User: One arginine, on a helix of this target, lies against two acidic side chains of a designed nanobody. The target is a predicted nucleic acid-binding protein containing a PIN domain, from unclassified Candidatus Kentron.

Target sequence: MDIVIDASAILTVIVDEPERNRVIEITTGHSLVGPGSLPWEIGNAFSSMLKRHRLSLKDAQQGLSIFQSVPIRYLAVDLENAVSIAHANNLYAYDAYFLDCASRHAVPLLTLDRPLRRATERIGVHVLEI

Starting nanobody: QVQLAESGGGLVQAGGSLRLSCAASGRTGSIFAMGWFRQAPGKERDFVAGIGWIGGRTYYADSVKGRFTITRDNYKNTLYLQMDSLKPEDTAVYYCKGEYFGSSLLIVIDVWGQGTLVTVSS

Modelled complex:
């Protein structure tokens, strides 16, 4: 079964946080999919941490290598629909790309973010909890 | 959505030790750094020590290097500051700071605890 994974959930796996094992458990035996914006969010997360001097470039490169080793299929999103979802649910478009991706392809969403979980439920998309 | 709660402040004699704790709750998986700051009466809030969540790099202000040790308990989502060889100059309100990603990884949010008072008497 395909699962749409949001950026925060995949980041947990990359940085070996306590939630990592639960994300791996939930996703084992499934295919990961997401919007094409997902790698850009991951890149920005590492850039933000580097700008704040919170990790070394070497550690960031290792994290990006781990991300690139995770097989993810990137699915098309409808920009107009994503913006409509964002407006209706008081989200920014970056979050709505995940909802459009999940809704359009009839795929559950895995997220750590409660506001995103609530929005997912409101639009009738199944949400997996960590 | 991250909340921070400090504890462990109090009165101690010069040369003594204290251990401050900062418990993080809420969306703690999005935290990528935490640290301690302090504010003495009539002064600005100054950096004391920080720790990055990835790689575990630690940072210290020169005035506390060698006397203070910052550590993280990943299991409890708790940050600690061990303060040894305390001096009257260390008297201040100590604040825990967390840095975390918002609903999107394009958004970074700073959060502060309420502070805990440390008084070092001579």
């Amino acid at each position: 079964m395909d699962i749409v994974i949001d950026a925060s959930a995949i980041l947990t796996v990359i940085v070996d946080e306590p939630e990592r094992n639960r994300v791996i458990e939930i996703t084992t035996g499934h295919s990961l999919v997401g919007p094409g914006s997902l790698p850009w969010e991951i890149g920005n997360a590492f850039s933000s941490m580097l700008k704040r001097h919170r990790l070394s470039l070497k550690d960031a490169q290792q994290g990006l290598s781990i991300f690139q080793s995770v097989p993810i299929r990137y699915l098309a999103v409808d920009l107009e629909n994503a913006v409509s979802i964002a407006h209706a649910n008081n989200l920014y478009a970056y979050d709505a790309y995940f909802l459009d991706c999940a809704s359009r392809h009839a795929v559950p969403l895995l997220t750590l973010d409660r506001p995103l979980r609530r929005a997912t439920e409101r639009i009738g998309v199944h949400v997996l909890e960590i | 959505q991250v909340q921070l709660a400090e504890s462990g402040g109090g009165l101690v004699q010069a040369g003594g030790s204290l251990r401050l704790s900062c418990a993080a709750s809420g969306r703690t998986g999005s935290i990528f750094a935490m640290g301690w700051f302090r504010q003495a009466p009539g002064k600005e809030r100054d950096f004391v020590a920080g720790i990055g969540w990835i790689g575990g790099r630690t940072y210290y202000a020169d005035s506390v290097k060698g006397r203070f040790t910052i550590t993280r308990d990943n299991y409890k989502n708790t940050l600690y500051l061990q303060m040894d060889s305390l001096k009257p100059e260390d008297t201040a309100v100590y604040y825990c700071k967390g840095e975390y990603f918002g609903s999107s990884l394009l958004i970074v949010i700073d959060v502060w605890g309420q502070g805990t008072l440390v008084t070092v008497s001579s």

How do they meet?

Advisor: Every structure and binding effect here is computed, and none is measured. That arginine is target R52, which pairs with binder E99 and D110 in CDR3, the third binding loop. CDR3 also covers a nonpolar patch around target L11, A45 and M49, while CDR1 and CDR2 gather near target M49 and R54. Numbering is sequential along each chain and follows no antibody scheme.

User: What does F32N do in CDR1?

Advisor: It is expected to hurt badly. Binder F32 rests against target M49, R52 and R54, and with asparagine there is no reliable bound structure. A small amide probably cannot replace a ring lying against methionine and the arginines' long side chains. F32 stays.

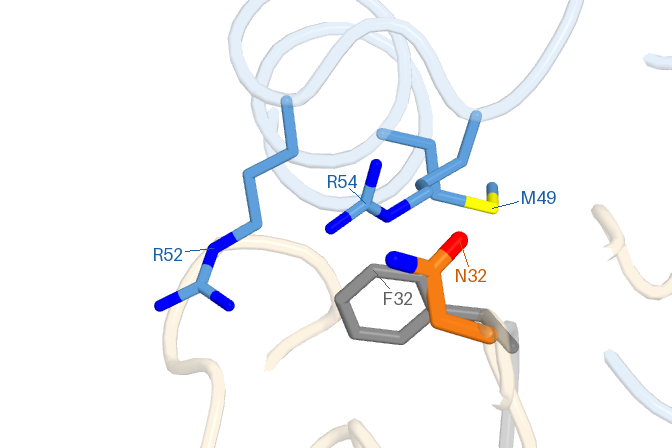
F32N laid onto the earlier pose near target M49, R52 and R54, with the old side chain gray, the new orange and the target blue. Each close-up shows one of several predicted models, with close polar atoms joined by dashes; only those that persist from model to model count as bonds in the text.

User: What about G29F in CDR1 with I107F in CDR3?

Advisor: This pair is expected to help greatly. Binder G29 only grazes target T12 and E19, whereas F29 reaches target S8, E19, L112 and D113. Binder position 107 loses steady contact with target Y92 in this model, and framework N74 gains target P18. The surface newly covered by F29 is a plausible cause, though neither change is tested alone. Both carry forward into the best design so far.

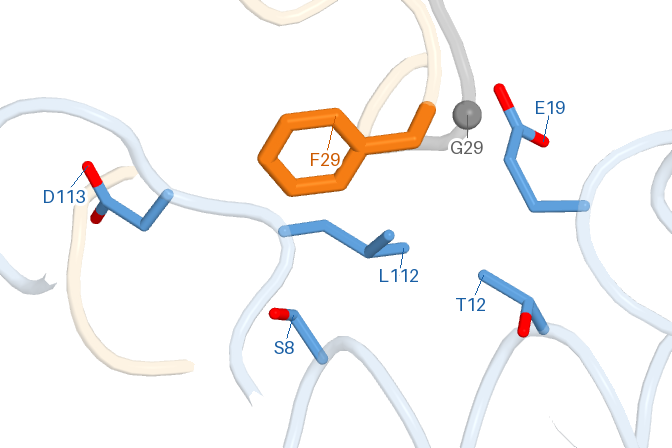
G29F beside target S8, T12, E19, L112 and D113.

User: And I31W in CDR1 with Y59N in CDR2?

Advisor: Together they are expected to hurt a great deal. Binder W31 only skims target E17, as isoleucine does, while N59 gives up the tyrosine's hydrogen bond to the backbone of target H53. Binder W53 gains target M49, but binder L106 loses target N44. The added bulk seems to buy little, and neither change is kept.

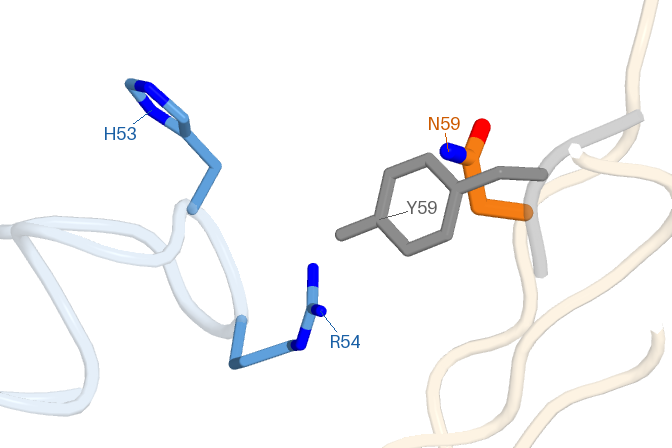
Y59N with target H53 and R54.

User: Suppose CDR2 takes R57F and Y59W.

Advisor: That is expected to help, and the variant becomes the best design so far. Binder R57, by now only brushing target S56, gives way to a ring lying against target R54 and L55. Binder W59 trades the hydrogen bond to target H53 for contact with R54. Aromatic faces suit both arginine and leucine, which may explain the pair's gain.

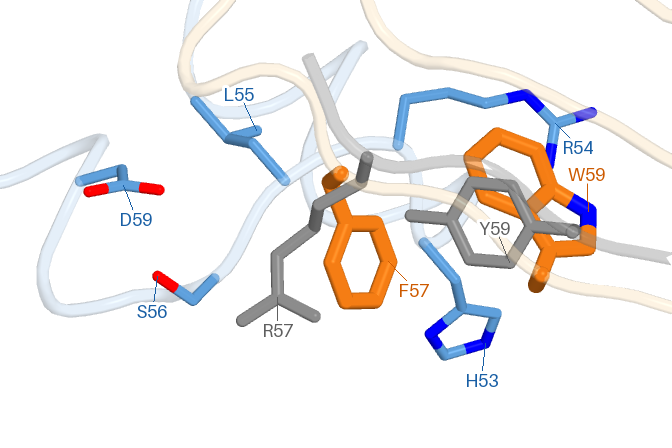
R57F and Y59W among target H53, R54, L55, S56 and D59.

User: How do S104N and D110S fare in CDR3?

Advisor: They are expected to hurt severely and are dropped. Binder position 104 stays only loosely against target E41, Y94 and D95, but S110 cannot keep the aspartate's salt bridge to target R52. Other losses include a hydrogen bond from the binder's L105 backbone to target E41. The missing charge is a likely contributor, although the effects cannot be separated.

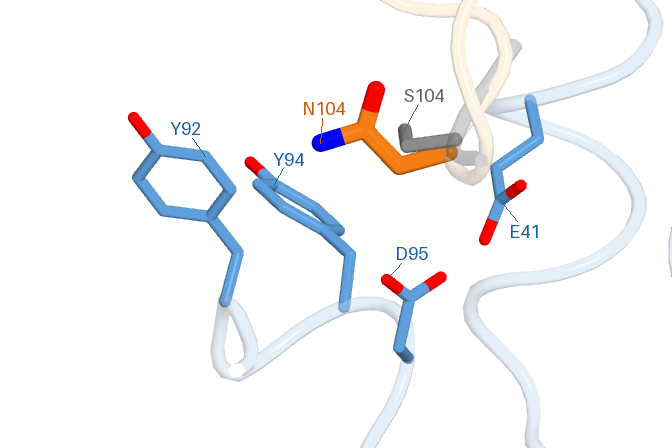
S104N near target E41, Y92, Y94 and D95.

User: What happens with S103L and L105R in the same loop?

Advisor: This variant is expected to hurt heavily. Binder L103 touches target D95 and D113 but lacks serine's hydrogen bond to D95. Binder R105 forms a salt bridge with target E41, yet loses leucine's contacts with target L11 and A45 and its backbone hydrogen bond to E41. The new charge pair apparently cannot repay those losses, so S103 and L105 remain.

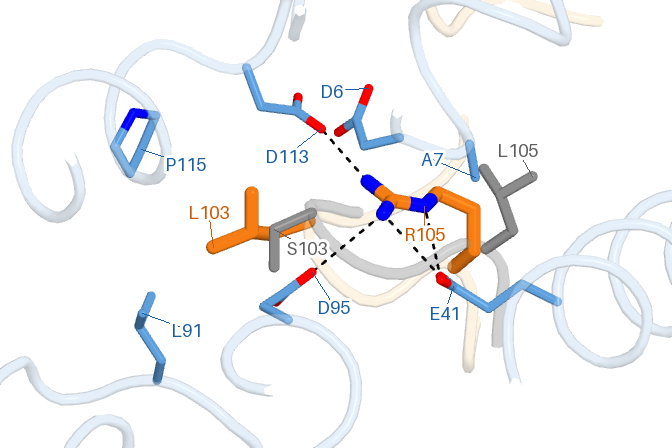
L105R and S103L with target residues including A7, E41, D95 and D113.

User: And W59F in CDR2 with E99R in CDR3?

Advisor: These are expected to hurt badly, and no dependable complex emerges. In the best design so far, binder W59 leans on target R54, and binder E99 forms salt bridges with target R52 and R54. An arginine facing those two would probably be repelled, though the smaller ring may also matter. Neither is adopted.

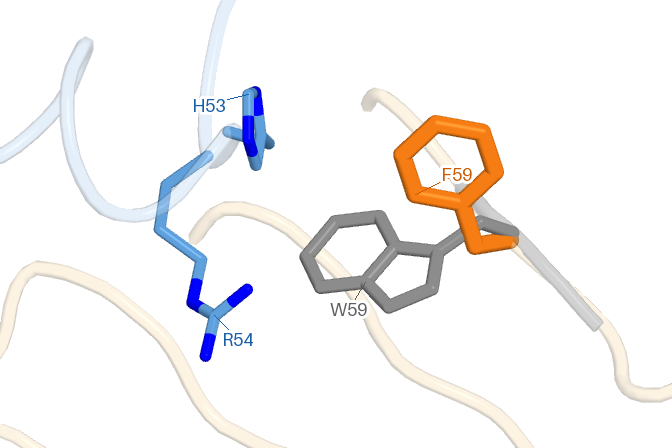
W59F laid onto the earlier pose beside target H53 and R54.

User: What do L105K and L106I do in CDR3?

Advisor: They are expected to hurt greatly, so both leucines stay. Binder K105 pairs with target E41 but leaves target A7, L11 and A45. Binder I106 keeps target Y94 and loses N44. As with arginine at 105, binder F101 also loses target L11, suggesting that a charge here disturbs the neighboring nonpolar fit.

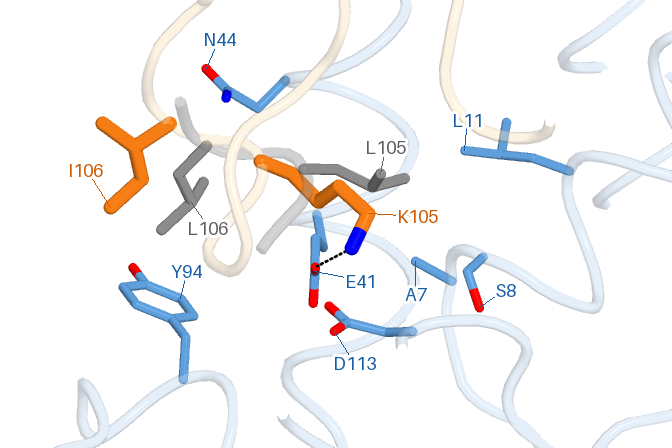
L105K and L106I with target residues including A7, L11, E41, N44 and Y94.

User: How about W59D in CDR2 with V108Y in CDR3?

Advisor: The combination is expected to hurt sharply and is set aside. Binder Y108 keeps valine's contact with target R52 and adds a hydrogen bond, but D59 loses the tryptophan's hold on target R54. Binder I54 also comes away from target V15 and L55. An opposite charge near an arginine does not guarantee a salt bridge, and aspartate may be too short here.

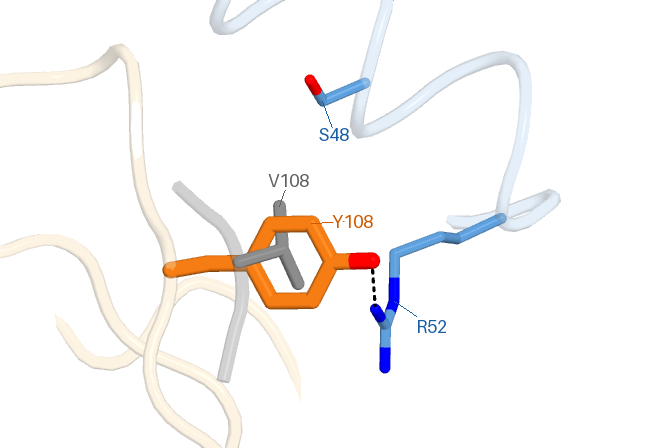
V108Y beside target S48 and R52.

User: What does L106Q do by itself?

Advisor: It is expected to make little difference. Binder L106 touches target N44 and Y94, while glutamine keeps only Y94 and neighboring binder L105 picks up target S8. The position seems to tolerate a polar side chain that can still lie along the tyrosine. With no clear gain, leucine stays.

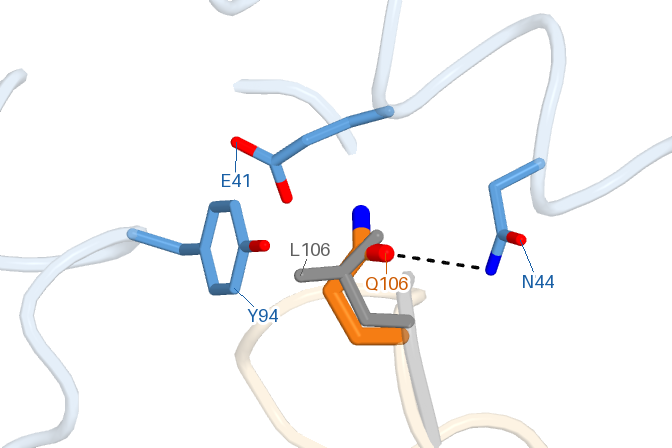
L106Q near target E41, N44 and Y94.

User: And F57R in CDR2 with L105G in CDR3?

Advisor: They are expected to hurt severely, leaving the binder's placement uncertain. The first removes the ring against target R54 and L55. The second removes the side chain covering target A7, L11, E41 and A45, and glycine may also loosen a backbone that bonds to target E41 and N44. Both are discarded.

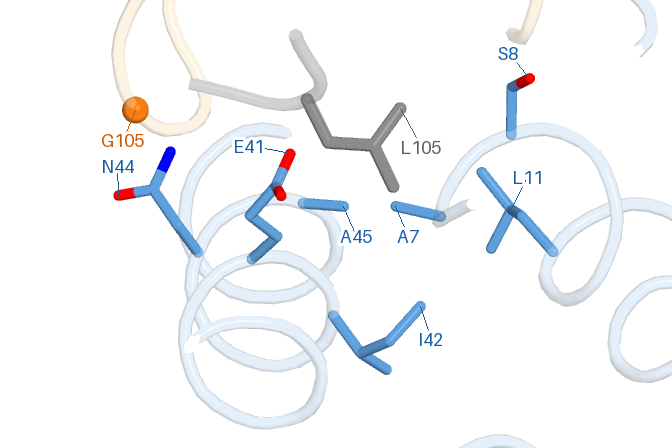
L105G laid onto the earlier pose, with target residues including A7, L11, E41, N44 and A45.

User: What comes of I109F in CDR3?

Advisor: This change is expected to help, and it joins the best design so far. Neither side chain touches the target steadily. Elsewhere, contact with target S8 passes from binder F29 to binder L105, but the contacts do not really explain the improvement.

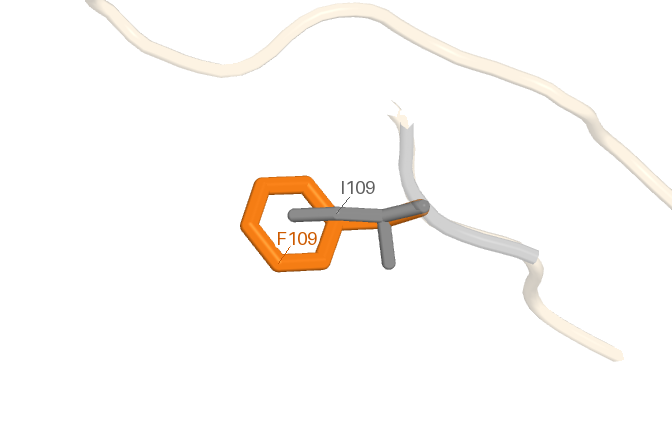
I109F, with no target residue close enough to draw.

User: What about R27H in CDR1 with W59Y in CDR2?

Advisor: The pair is expected to hurt and is not kept. Binder R27 has a salt bridge to target D113, whereas histidine, shorter and mostly neutral, only grazes target D113 and R114. Binder Y59 hydrogen-bonds to target R54 in place of tryptophan's packing. Either exchange could account for the decline.

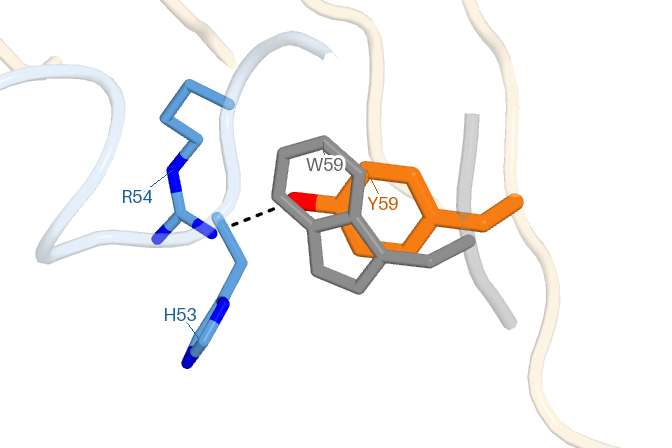
W59Y with target H53 and R54.

User: And A33T in CDR1 with F107D in CDR3?

Advisor: These are expected to hurt a great deal. Binder position 33 touches target R54 either way. Binder F107 now rests on target Y92, and aspartate loses that contact, while binder S104 loses hydrogen bonds to target E41 and D95. Replacing a ring with a charge may unsettle CDR3, though threonine could contribute too. Neither carries forward.

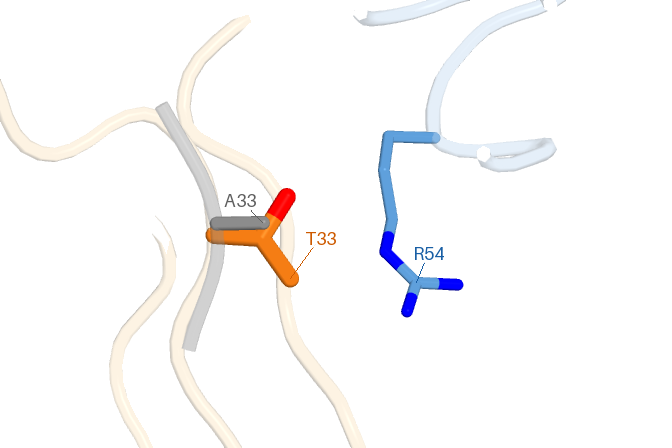
A33T beside target R54.

User: What if CDR3 takes E99D and S103D?

Advisor: That is expected to hurt badly, so both are dropped. Binder D99 keeps the salt bridge to target R54 but loses R52, plausibly because it is one carbon shorter. Binder D110 loses its bridge to target R52 as well. Binder D103 replaces a hydrogen bond to target D95 with a negative charge beside target D95 and D113, where repulsion is likely.

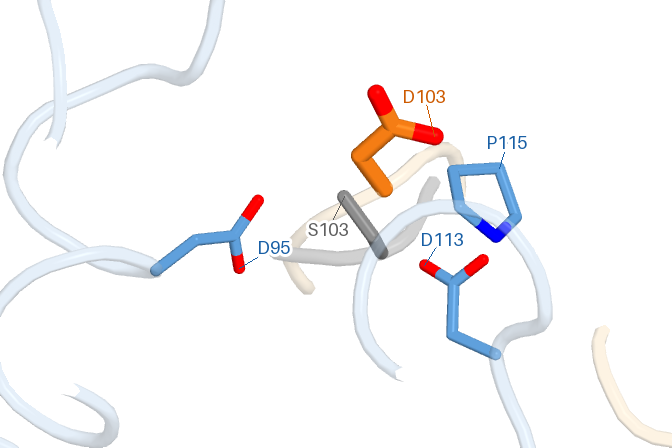
S103D near target D95, D113 and P115.

User: How does F101Y fare in CDR3?

Advisor: It is expected to hurt greatly. Both rings touch target L11, A45 and M49, so the contacts leave the result unexplained. One possibility is that the added hydroxyl is costly to bury in this nonpolar patch. Phenylalanine stays.

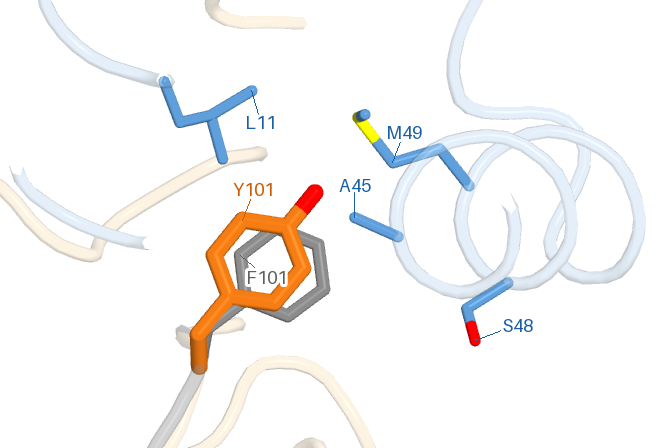
F101Y among target L11, A45, S48 and M49.

User: And F101L?

Advisor: Leucine, too, is expected to hurt greatly and is not kept. It retains target A45 but loses L11 and M49, and binder S104 loses its hydrogen bonds to target E41 and D95. Taken with tyrosine, this suggests that the patch needs both the reach of a ring and an entirely nonpolar side chain.

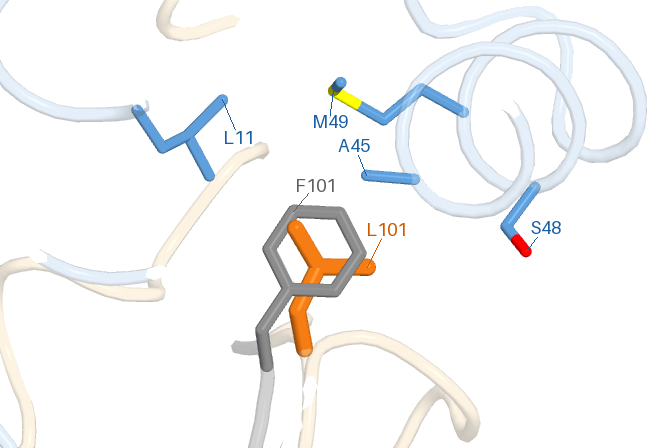
F101L among target L11, A45, S48 and M49.

User: Which design comes out best overall?

Advisor: The one carrying G29F, R57F, Y59W, I107F and I109F, which is predicted to be far better than the start.

Its sequence: QVQLAESGGGLVQAGGSLRLSCAASGRTFSIFAMGWFRQAPGKERDFVAGIGWIGGFTWYADSVKGRFTITRDNYKNTLYLQMDSLKPEDTAVYYCKGEYFGSSLLFVFDVWGQGTLVTVSS

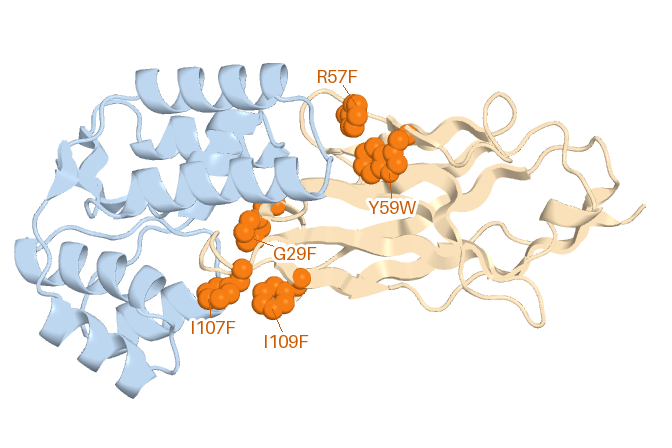
The whole final complex, with the target pale blue, the binder pale orange and side chains that differ from the start as orange spheres.

User: What does this target want from a binder?

Advisor: The predictions favor a nonpolar center, with binder F101 on target L11, A45 and M49, binder F32 on target M49, R52 and R54, and binder L105 alongside, its backbone bonded to target E41 and N44. Single changes support the two phenylalanines, while the case for L105 comes from paired changes.

Around that center, they favor aromatic rings at binder 57 and 59 against target R54, at binder 29 against target E19 and L112, and at binder 107 by target Y92, all introduced in pairs. Binder F109 is favored without steady contact. The preferred polar partners are binder E99 for target R52 and R54, binder D110 for target R52, binder R27 for target D113 and binder S103 for target D95.

Binder 106 tolerates glutamine. The predictions argue against shrinking the central rings, adding a hydroxyl at 101, placing like charges face to face, or trading the nonpolar contacts of L105 for a salt bridge.